Q: The target is an archaeal AbrB/MazE/SpoVT family DNA-binding domain-containing protein: MYFVERIQAQGPRQRKIAVPKKFWNEFPIGSYVKISLINEPDLFFVDRVQAQGKLQRRIPVPHKFWGEFPIGTFLKIEIMRRAP

The starting binder is an antibody Fv: VH: QVQLVQSGAEVKKPGSSVKVSCKASGGTFDLYVISWVRQAPGQGLEWMGWILIQFGTTNYAQKFQGRVIITADESSNTAYMELNSLKSEDTAVYYCAKGMVIRGGGGYLTSAGIFDIWGQGTMVTVSS VL: DIVLTQTPLSLPVSLGDQASISCRSSQSVVRSNGNTYLHWYLQKPGQSPKLLIYKVSNRASGVPDRFSGSGSGTDFTLKISRVEAEDLGVYFCSQAVGEDNVTFGAGTKLELK

The two are predicted to dock like this:
């Protein structure tokens, strides 16, 4: 199970990937995800789905990864079957 | 520091197969992308394929598609490369190499094509 | 496949010389994230390759600052400001763009005159 989204700024110091509501059942809060460039599965990062209030879920993009995953990059987001 | 230790040298006949092992120590092997790269005597480097350990997915260079099988056993921290239907042209040193890993946030980033640690190499000689 | 052409294939030097090695790619080595994935490795005699420079200009951990990488488009250069005995060996450039292939240049042998 996967979805495609792009990285968005969240203020000047944070970046995120939104989790669309239609995928919330497959991407529960706390689940680990693999985030890769489209059709480039060998360049990726791993992080967790987080709540953002009651109405939003996100995957944070750590500052160390911004060079590899700049704002506006379209990404494939896959649920991991087990924690890393 | 992670180290990659490979199995010993092998002498093979044409038409046979070889399976080279690559054991990781000093870290969690399942976070790695492992590539196999070979070097014929006196020649350059030739990429054969990679495996995404946590996902079990592989990608093979077109030249080796159908002859190479790359696998991993996470419980033993070991990756394997099997090359079938050996020919004398397959005589080479075979290296495993891991993709660079950068830790950050609640996870990590990897780039498989940046090989930051290499095994010591395994000489495979194919002769009649 | 992306072909990497290295020049020169052999580079005789004296210790303390400046050395410069060229790598030219047959096509772009920029991935969809806008970054350039061109790397340099050193293989010393009897040893495995070791990462020297990644993504054009980033030194790997433990690599001395006398090594520098530069370039853009399809033309890339590795420079050694003052060659030391431990720098002798074969230098390979490498690219890892797209889903299909990693390729290497043929190598440049840095050797004493």
């Amino acid at each position: 199970m996967y979805f495609v989204e792009r990285i968005q700024a969240q203020g000047p110091r944070q970046r995120k990937i939104a989790v669309p509501k239609k995928f919330w059942n497959e991407f529960p809060i706390g689940s680990y995800v693999k985030i890769s460039l489209i059709n480039e599965p060998d360049l990726f990062f791993v992080d967790r789905v987080q709540a953002q209030g009651k109405l939003q879920r996100r995957i944070p993009v750590p500052h160390k990864f911004w060079g590899e995953f700049p704002i506006g990059t379209f990404l494939k987001i896959e649920i991991m079957r087990r924690a890393p | 520091q992670v180290q990659l230790v490979q199995s010993g040298a092998e002498v093979k006949k044409p038409g046979s197969s070889v399976k080279v092992s690559c054991k990781a120590s000093g870290g969690t092997f399942d976070l790695y992308v492992i590539s196999w790269v070979r070097q014929a005597p006196g020649q350059g480097l030739e990429w054969m394929g990679w495996i995404l350990i946590q996902f079990g997915t592989t990608n093979y260079a077109q030249k080796f598609q159908g002859r190479v099988i790359i696998t991993a056993d996470e419980s033993s921290n070991t990756a394997y490369m099997e090359l079938n239907s050996l020919k004398s042209e397959d005589t080479a040193v075979y290296y495993c190499a891991k993709g660079m890993v950068i830790r950050g946030g609640g996870g990590y980033l990897t780039s498989a094509g940046i090989f930051d640690i290499w095994g010591q190499g395994t000489m495979v000689t194919v002769s009649s | 496949d992306i072909v990497l052409t290295q020049t020169p294939l052999s580079l005789p030097v004296s210790l303390g010389d400046q050395a410069s090695i060229s790598c030219r790619s047959s096509q772009s080595v920029v991935r969809s994230n806008g970054n350039t994935y061109l790397h340099w490795y050193l293989q010393k005699p009897g040893q495995s390759p070791k990462l020297l420079i990644y993504k054009v200009s980033n030194r790997a951990s433990g690599v001395p600052d006398r090594f520098s990488g530069s370039g853009s488009g399809t033309d890339f250069t590795l420079k050694i400001s003052r060659v030391e005995a431990e720098d002798l060996g074969v230098y390979f450039c490498s690219q890892a763009v797209g889903e299909d292939n990693v390729t290497f240049g043929a190598g440049t042998k840095l050797e004493l005159k």

How does it sit?

A: All structures and binding outcomes here are computed, not measured. Numbering is sequential along each chain. Heavy-chain CDR-H3 pairs backbone to backbone with target Asp42, Phe44 and Val46, while its Leu109 nestles among target Phe45, Phe65, Glu68 and Phe69. CDR-H2 covers target Phe44 and Met80, and light-chain CDR-L1 meets target Glu40, Asp42 and Glu68. This design is the first reference.

Q: Heavy-chain Gly107 grazes target Val46 and Asp47, and light-chain Glu99 grazes target Asn39. Is predicted binding gained or reduced with Gly107Ala/Glu99Tyr?

A: Gained, and this becomes the reference. Ala107 rests against target Asp47 and Phe65, and Tyr99 against target Pro41 and Asp42. Added packing and one less negative charge beside an acidic loop could both contribute.

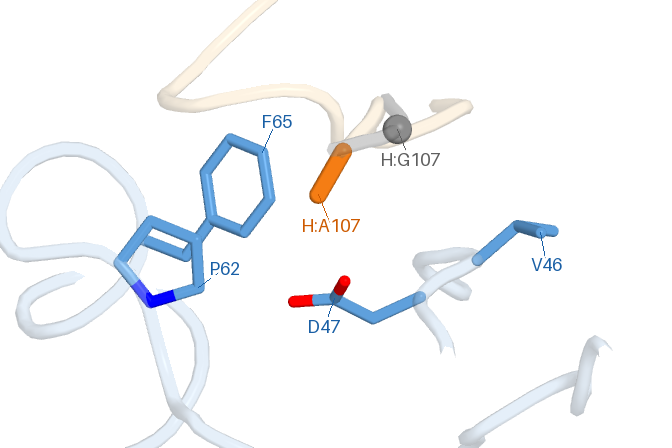
Heavy-chain Gly107Ala near target Asp47 and Phe65, with the old side chain gray, the new orange and target residues blue. Here and below, any dashes link polar atoms that lie close in one sampled model; only those that persist from model to model count as bonds in the text.

Q: Heavy-chain Leu52 touches target Phe44. Light-chain Arg31 forms salt bridges with target Glu40 and Asp42, and Tyr99 lies against that same loop. How does Leu52Ile/Arg31His/Tyr99Leu alter the modelled interaction?

A: It is greatly diminished. No reliable bound arrangement emerges, so contacts cannot show which mutation is responsible.

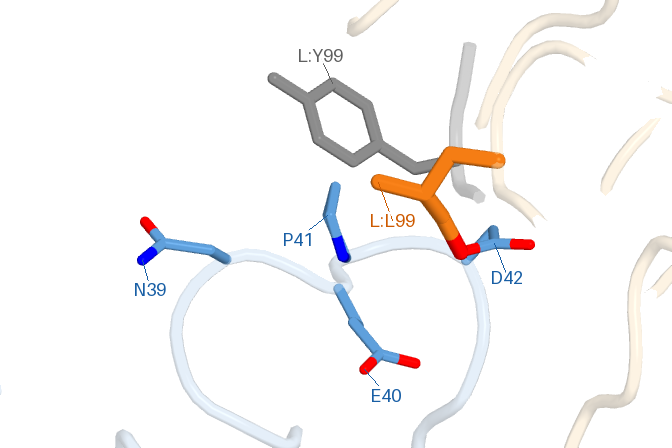
Light-chain Tyr99Leu beside target Asn39 through Asp42.

Q: Heavy-chain Tyr108 contacts target Phe44, Val46 and Pro84, pairing backbones with Val46. Light-chain Asp100 has no lasting contact. Is Tyr108Thr/Asp100Ser a predicted improvement or a liability?

A: A liability. Thr108 only skims the target and loses the backbone bond, which may explain the decline. Ser100 makes no lasting contact either.

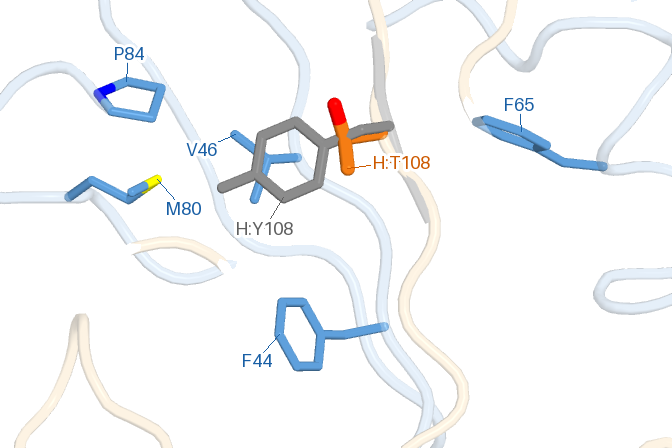
Heavy-chain Tyr108Thr near target Phe44, Val46 and Pro84.

Q: Heavy-chain Gln54 touches target Met80, and Phe55 touches target Lys34 and Met80. True or false: Gln54Asp/Phe55Glu weakens predicted binding.

A: False; it barely shifts, and the reference stays. Asp54 makes little contact. Glu55 forms a salt bridge with target Lys34, perhaps offset by lost packing and repulsion from target Glu78.

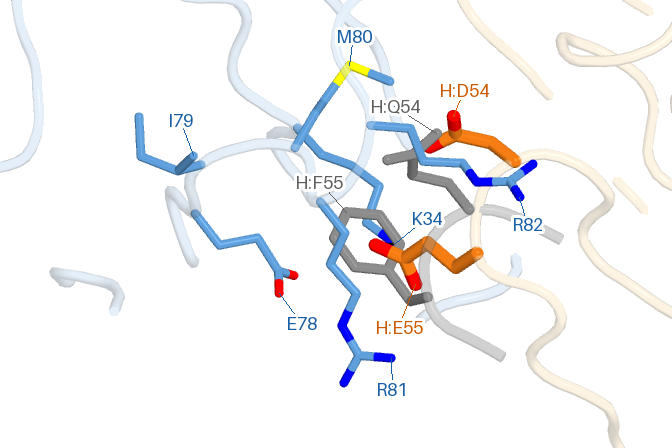
Heavy-chain Gln54Asp/Phe55Glu near target Lys34, Glu78 and Met80.

Q: Heavy-chain Leu109 sits in the target's phenylalanine cluster, and light-chain Lys55 forms a salt bridge with target Glu68. Does Leu109Phe/Lys55Ile leave predicted affinity intact?

A: No, it drops sharply. Phe109 trades target Phe45 for Leu43 and Phe44. Target Glu68 loses both the salt bridge and its hydrogen bond from light-chain Tyr37. Leaving that acid short of partners is probably costly, though the bulkier ring may also hurt.

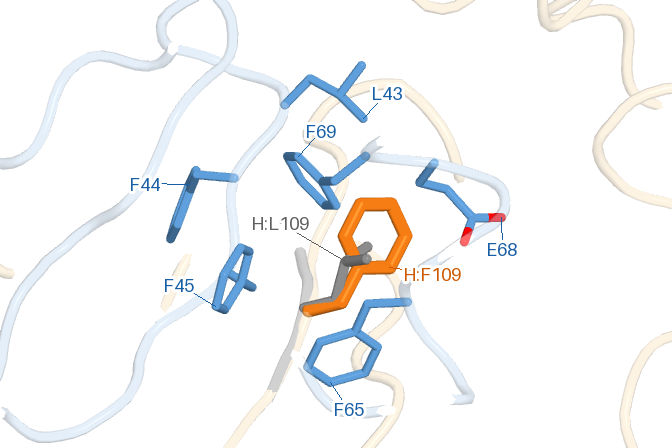
Heavy-chain Leu109Phe among target Phe45, Phe65 and Phe69.

Q: Heavy-chain Leu31, Trp50 and Gln54 touch target Pro84, Asp42 and Met80, respectively. Does Leu31Val/Trp50Pro/Gln54Val raise, lower or preserve computed binding?

A: It lowers it. Val31 and Pro50 lose steady contact, while Val54 makes a backbone hydrogen bond to target Arg81. The smaller side chains probably cover too little, and proline may distort its strand.

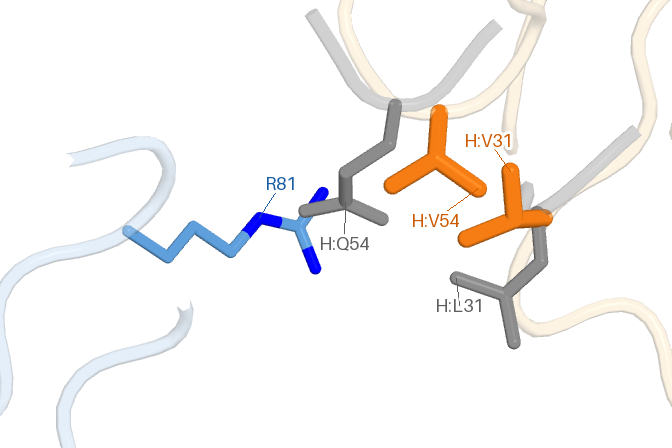
Heavy-chain Leu31Val/Gln54Val with target Arg81, the old binder laid onto the new pose.

Q: Heavy-chain Ala107 lies against target Asp47 and Phe65, and Leu109 occupies the phenylalanine cluster. Is predicted binding gained or reduced with Ala107Arg/Leu109Ile?

A: Greatly reduced, with no dependable pose. Arginine may be too long here, or isoleucine branched in the wrong place, but no contacts are available to test either idea.

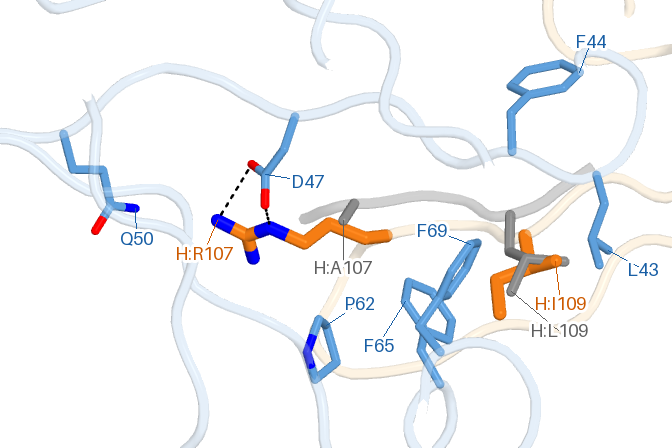
Heavy-chain Ala107Arg/Leu109Ile near target Asp47, Phe65 and Phe69.

Q: Heavy-chain Phe55 touches target Lys34 and Met80, while Tyr108 and Thr110 pair with target Val46 and Phe44. What does Phe55Lys/Tyr108Lys/Thr110Asp do to the modelled interaction?

A: It is severely diminished, and the antibody has no clear placement. Putting charges against largely nonpolar surface is a plausible cause.

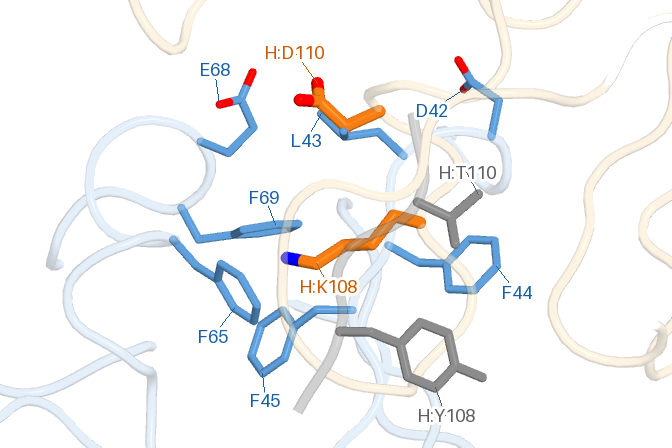
Heavy-chain Tyr108Lys/Thr110Asp near target Phe44 and Phe45, the variant laid onto the earlier pose.

Q: Heavy-chain Ile102 brushes target Phe65, Tyr108 lies along target Phe44, Val46 and Pro84, and light-chain Arg31 bridges to target Glu40 and Asp42. Is Ile102Thr/Tyr108Phe/Arg31Tyr expected to improve binding or be a liability?

A: It's a liability. Thr102 contacts target Phe65, and Phe108 keeps only the backbone bond. Light-chain Tyr31 rests on target Glu40 and Leu43 without salt bridges, and Tyr99 leaves target Pro41. These mixed changes point to no single cause.

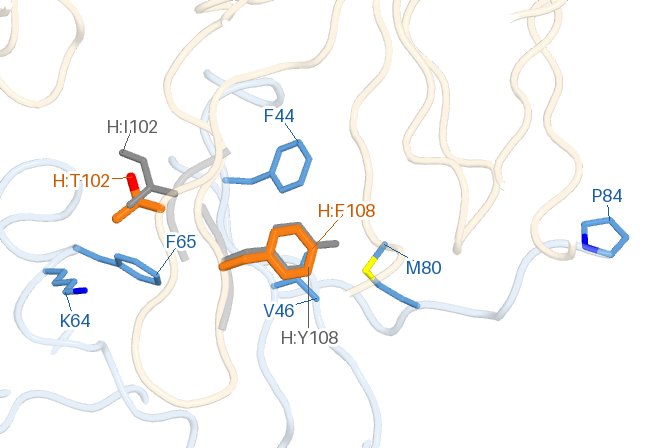
Heavy-chain Ile102Thr/Tyr108Phe near target Phe44, Val46 and Phe65.

Q: Light-chain Arg31 holds those salt bridges, and Tyr37 touches target Leu43 and hydrogen-bonds to target Glu68. True or false: Arg31His/Tyr37Asn makes a weaker predicted binder.

A: True, much weaker, with no trustworthy pose. Asparagine may be too short to reach target Glu68, but histidine appears in both this step and an earlier collapse, so either could matter.

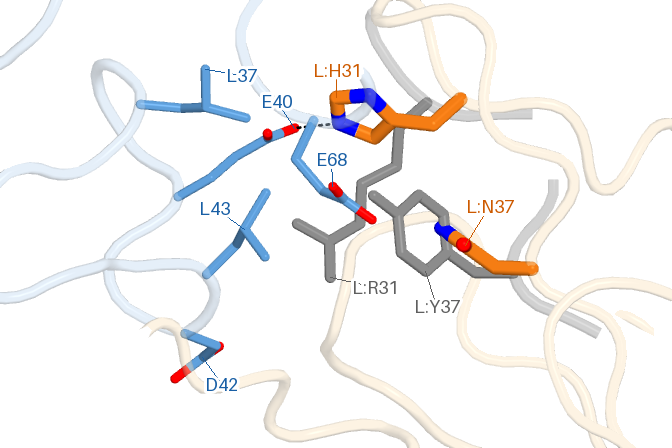
Light-chain Arg31His/Tyr37Asn near target Glu40, Asp42 and Glu68.

Q: Heavy-chain Gln54 touches target Met80, and Leu109 contacts target Phe45, Phe65, Glu68 and Phe69. Does Gln54Trp/Leu109Trp leave computed affinity intact?

A: No, it drops. Trp54 spreads over the target's C-terminal tail, but Trp109 misses target Phe45, and heavy-chain Ala112 loses its backbone bond to target Asp42. The large ring at 109 may push the loop out of position.

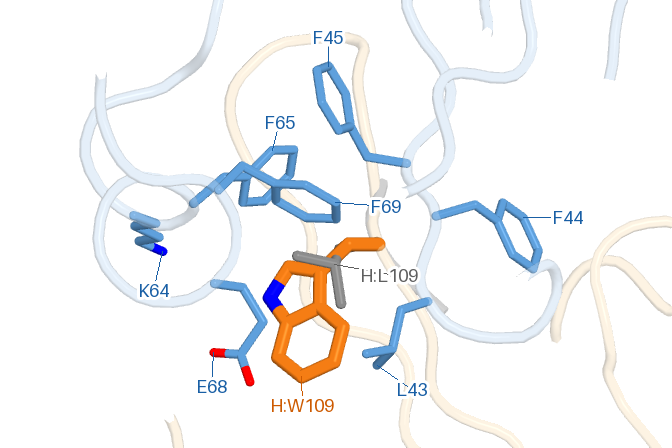
Heavy-chain Leu109Trp among target Phe45, Phe65 and Phe69.

Q: Heavy-chain Gly104 skims target Pro62, Lys64 and Phe65, and Thr110 touches and pairs with target Phe44. Light-chain Arg31 bridges to target Glu40 and Asp42. Does Gly104Ala/Thr110Ile/Arg31Leu raise, lower or preserve predicted binding?

A: It raises it greatly, giving a new reference. Ala104 packs where glycine only skimmed, and Ile110 keeps the backbone bond while offering target Phe44 a more hydrophobic partner. Light-chain Leu31 contacts target Leu37 and Glu40, and heavy-chain Trp50 now hydrogen-bonds to target Asp42. Better nonpolar fit probably outweighs the lost salt bridges, though credit is shared.

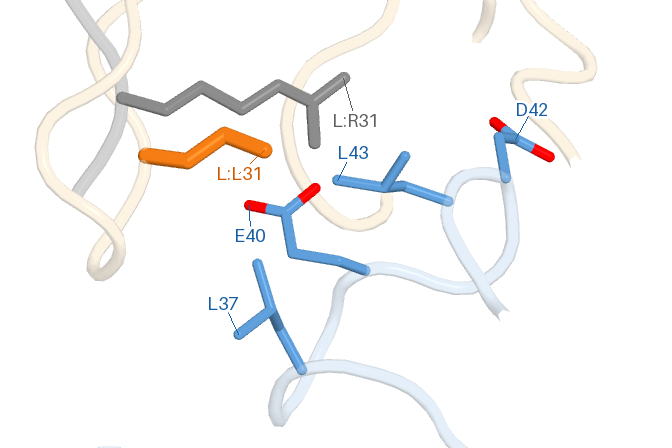
Light-chain Arg31Leu near target Leu37, Glu40 and Asp42.

Q: Heavy-chain Thr57 grazes target Met80, Ile102 grazes target Lys64 and Phe65, and Arg103 makes a backbone hydrogen bond to target Lys64. Is predicted binding gained or reduced with Thr57Asp/Ile102Val/Arg103Lys?

A: Neither; it's about the same, so the reference stays. Asp57 forms a salt bridge with target Lys34 and Val102 meets target Phe65, but Lys103 loses the hydrogen bond. These changes may cancel.

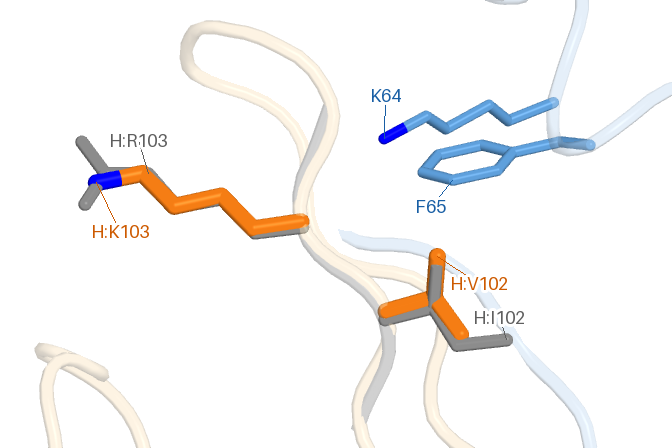
Heavy-chain Ile102Val/Arg103Lys beside target Lys64 and Phe65.

Q: Heavy-chain Asn59 hydrogen-bonds to target Asp42, and Gly106 brushes target Val46 and Asp47. How does Asn59Gly/Gly106Leu alter the computed interaction?

A: It is diminished. Gly59 loses contact, and Leu106 adds no real packing. A hydrogen bond seems to be given up for nothing, and the loop may also need glycine's flexibility.

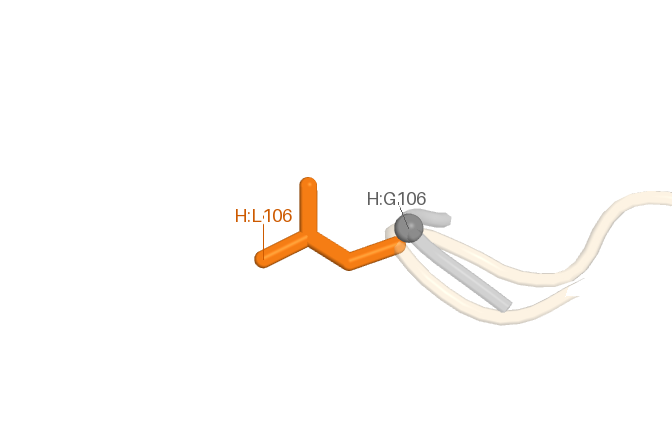
Heavy-chain Gly106Leu, with no target residue close enough to draw.

Q: Light-chain Asn33 touches target Leu37 and Pro70 and hydrogen-bonds to the backbone of target Glu68. Light-chain Gly98 makes a backbone hydrogen bond to target Glu40. Is Asn33Tyr/Gly98His a predicted improvement or a liability?

A: A liability. Tyr33 keeps the packing, but both bonds disappear, as does one from light-chain Asn35 to target Glu68. Larger side chains likely disturb this polar network.

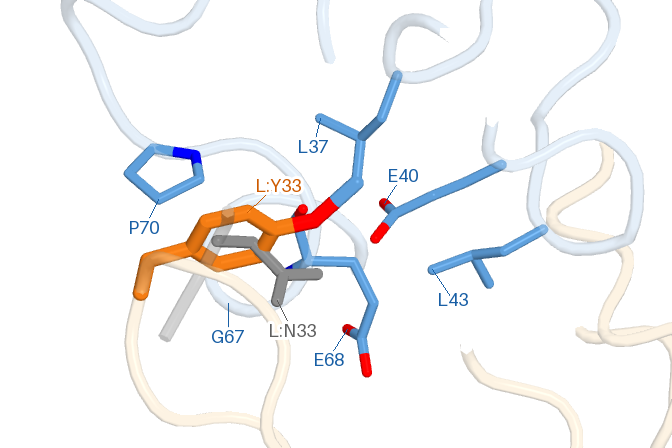
Light-chain Asn33Tyr near target Leu37, Glu68 and Pro70.

Q: Heavy-chain Arg103 bonds to target Lys64, and Tyr108 now contributes only its backbone pairing with target Val46. True or false: Arg103Lys/Tyr108Thr weakens predicted binding.

A: False; it hardly moves, and the reference stays. Lys103 loses its bond, but Thr108 keeps the pairing this time. That suggests the backbone matters more than the ring at 108.

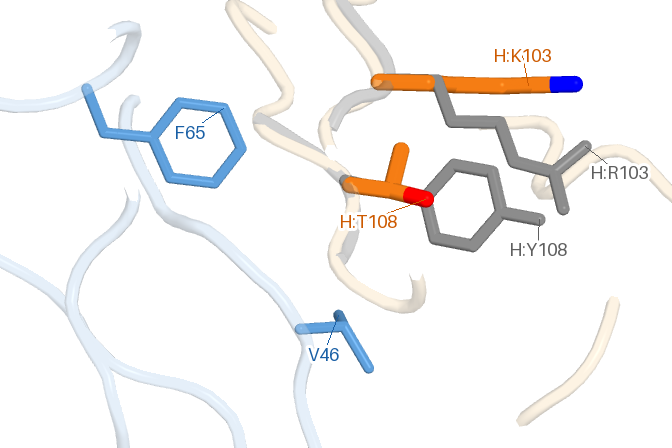
Heavy-chain Arg103Lys/Tyr108Thr near target Val46 and Phe65.

Q: Which design is best overall?

A: The one carrying heavy-chain Gly104Ala/Gly107Ala/Thr110Ile and light-chain Arg31Leu/Glu99Tyr, predicted to bind far better than the start, with a confidently modelled interface: VH: QVQLVQSGAEVKKPGSSVKVSCKASGGTFDLYVISWVRQAPGQGLEWMGWILIQFGTTNYAQKFQGRVIITADESSNTAYMELNSLKSEDTAVYYCAKGMVIRAGGAYLISAGIFDIWGQGTMVTVSS VL: DIVLTQTPLSLPVSLGDQASISCRSSQSVVLSNGNTYLHWYLQKPGQSPKLLIYKVSNRASGVPDRFSGSGSGTDFTLKISRVEAEDLGVYFCSQAVGYDNVTFGAGTKLELK

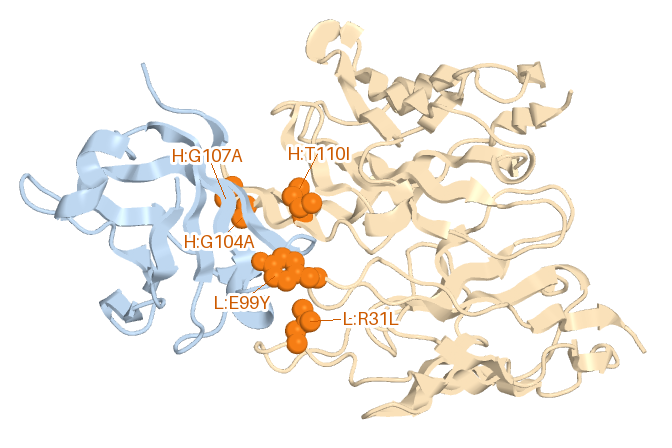
The final complex, target pale blue and binder pale orange, with side chains that differ from the start as orange spheres.

Q: What does this target want from a binder?

A: The predictions favor heavy-chain Tyr108, Ile110 and Ala112 pairing their backbones with target Val46, Phe44 and Asp42. Around that strand they favor compact nonpolar side chains: heavy-chain alanines at 104 and 107 against target Phe65, leucine at 109 in the phenylalanine cluster, and isoleucine at 110. Light-chain Leu31 and Tyr99 suit the target surface from Leu37 to Pro41.

They also favor keeping polar partners for the target's acids: light-chain Asn33, Asn35, Tyr37 and Lys55 for Glu68, and heavy-chain Trp50 and Asn59 for Asp42. Designs fare worse with rings at heavy-chain 109, charges along the pairing strand or lost bonds to target Glu68, while salt bridges to target Lys34 bring no net gain. Since every step combines mutations, each single-position preference remains an inference.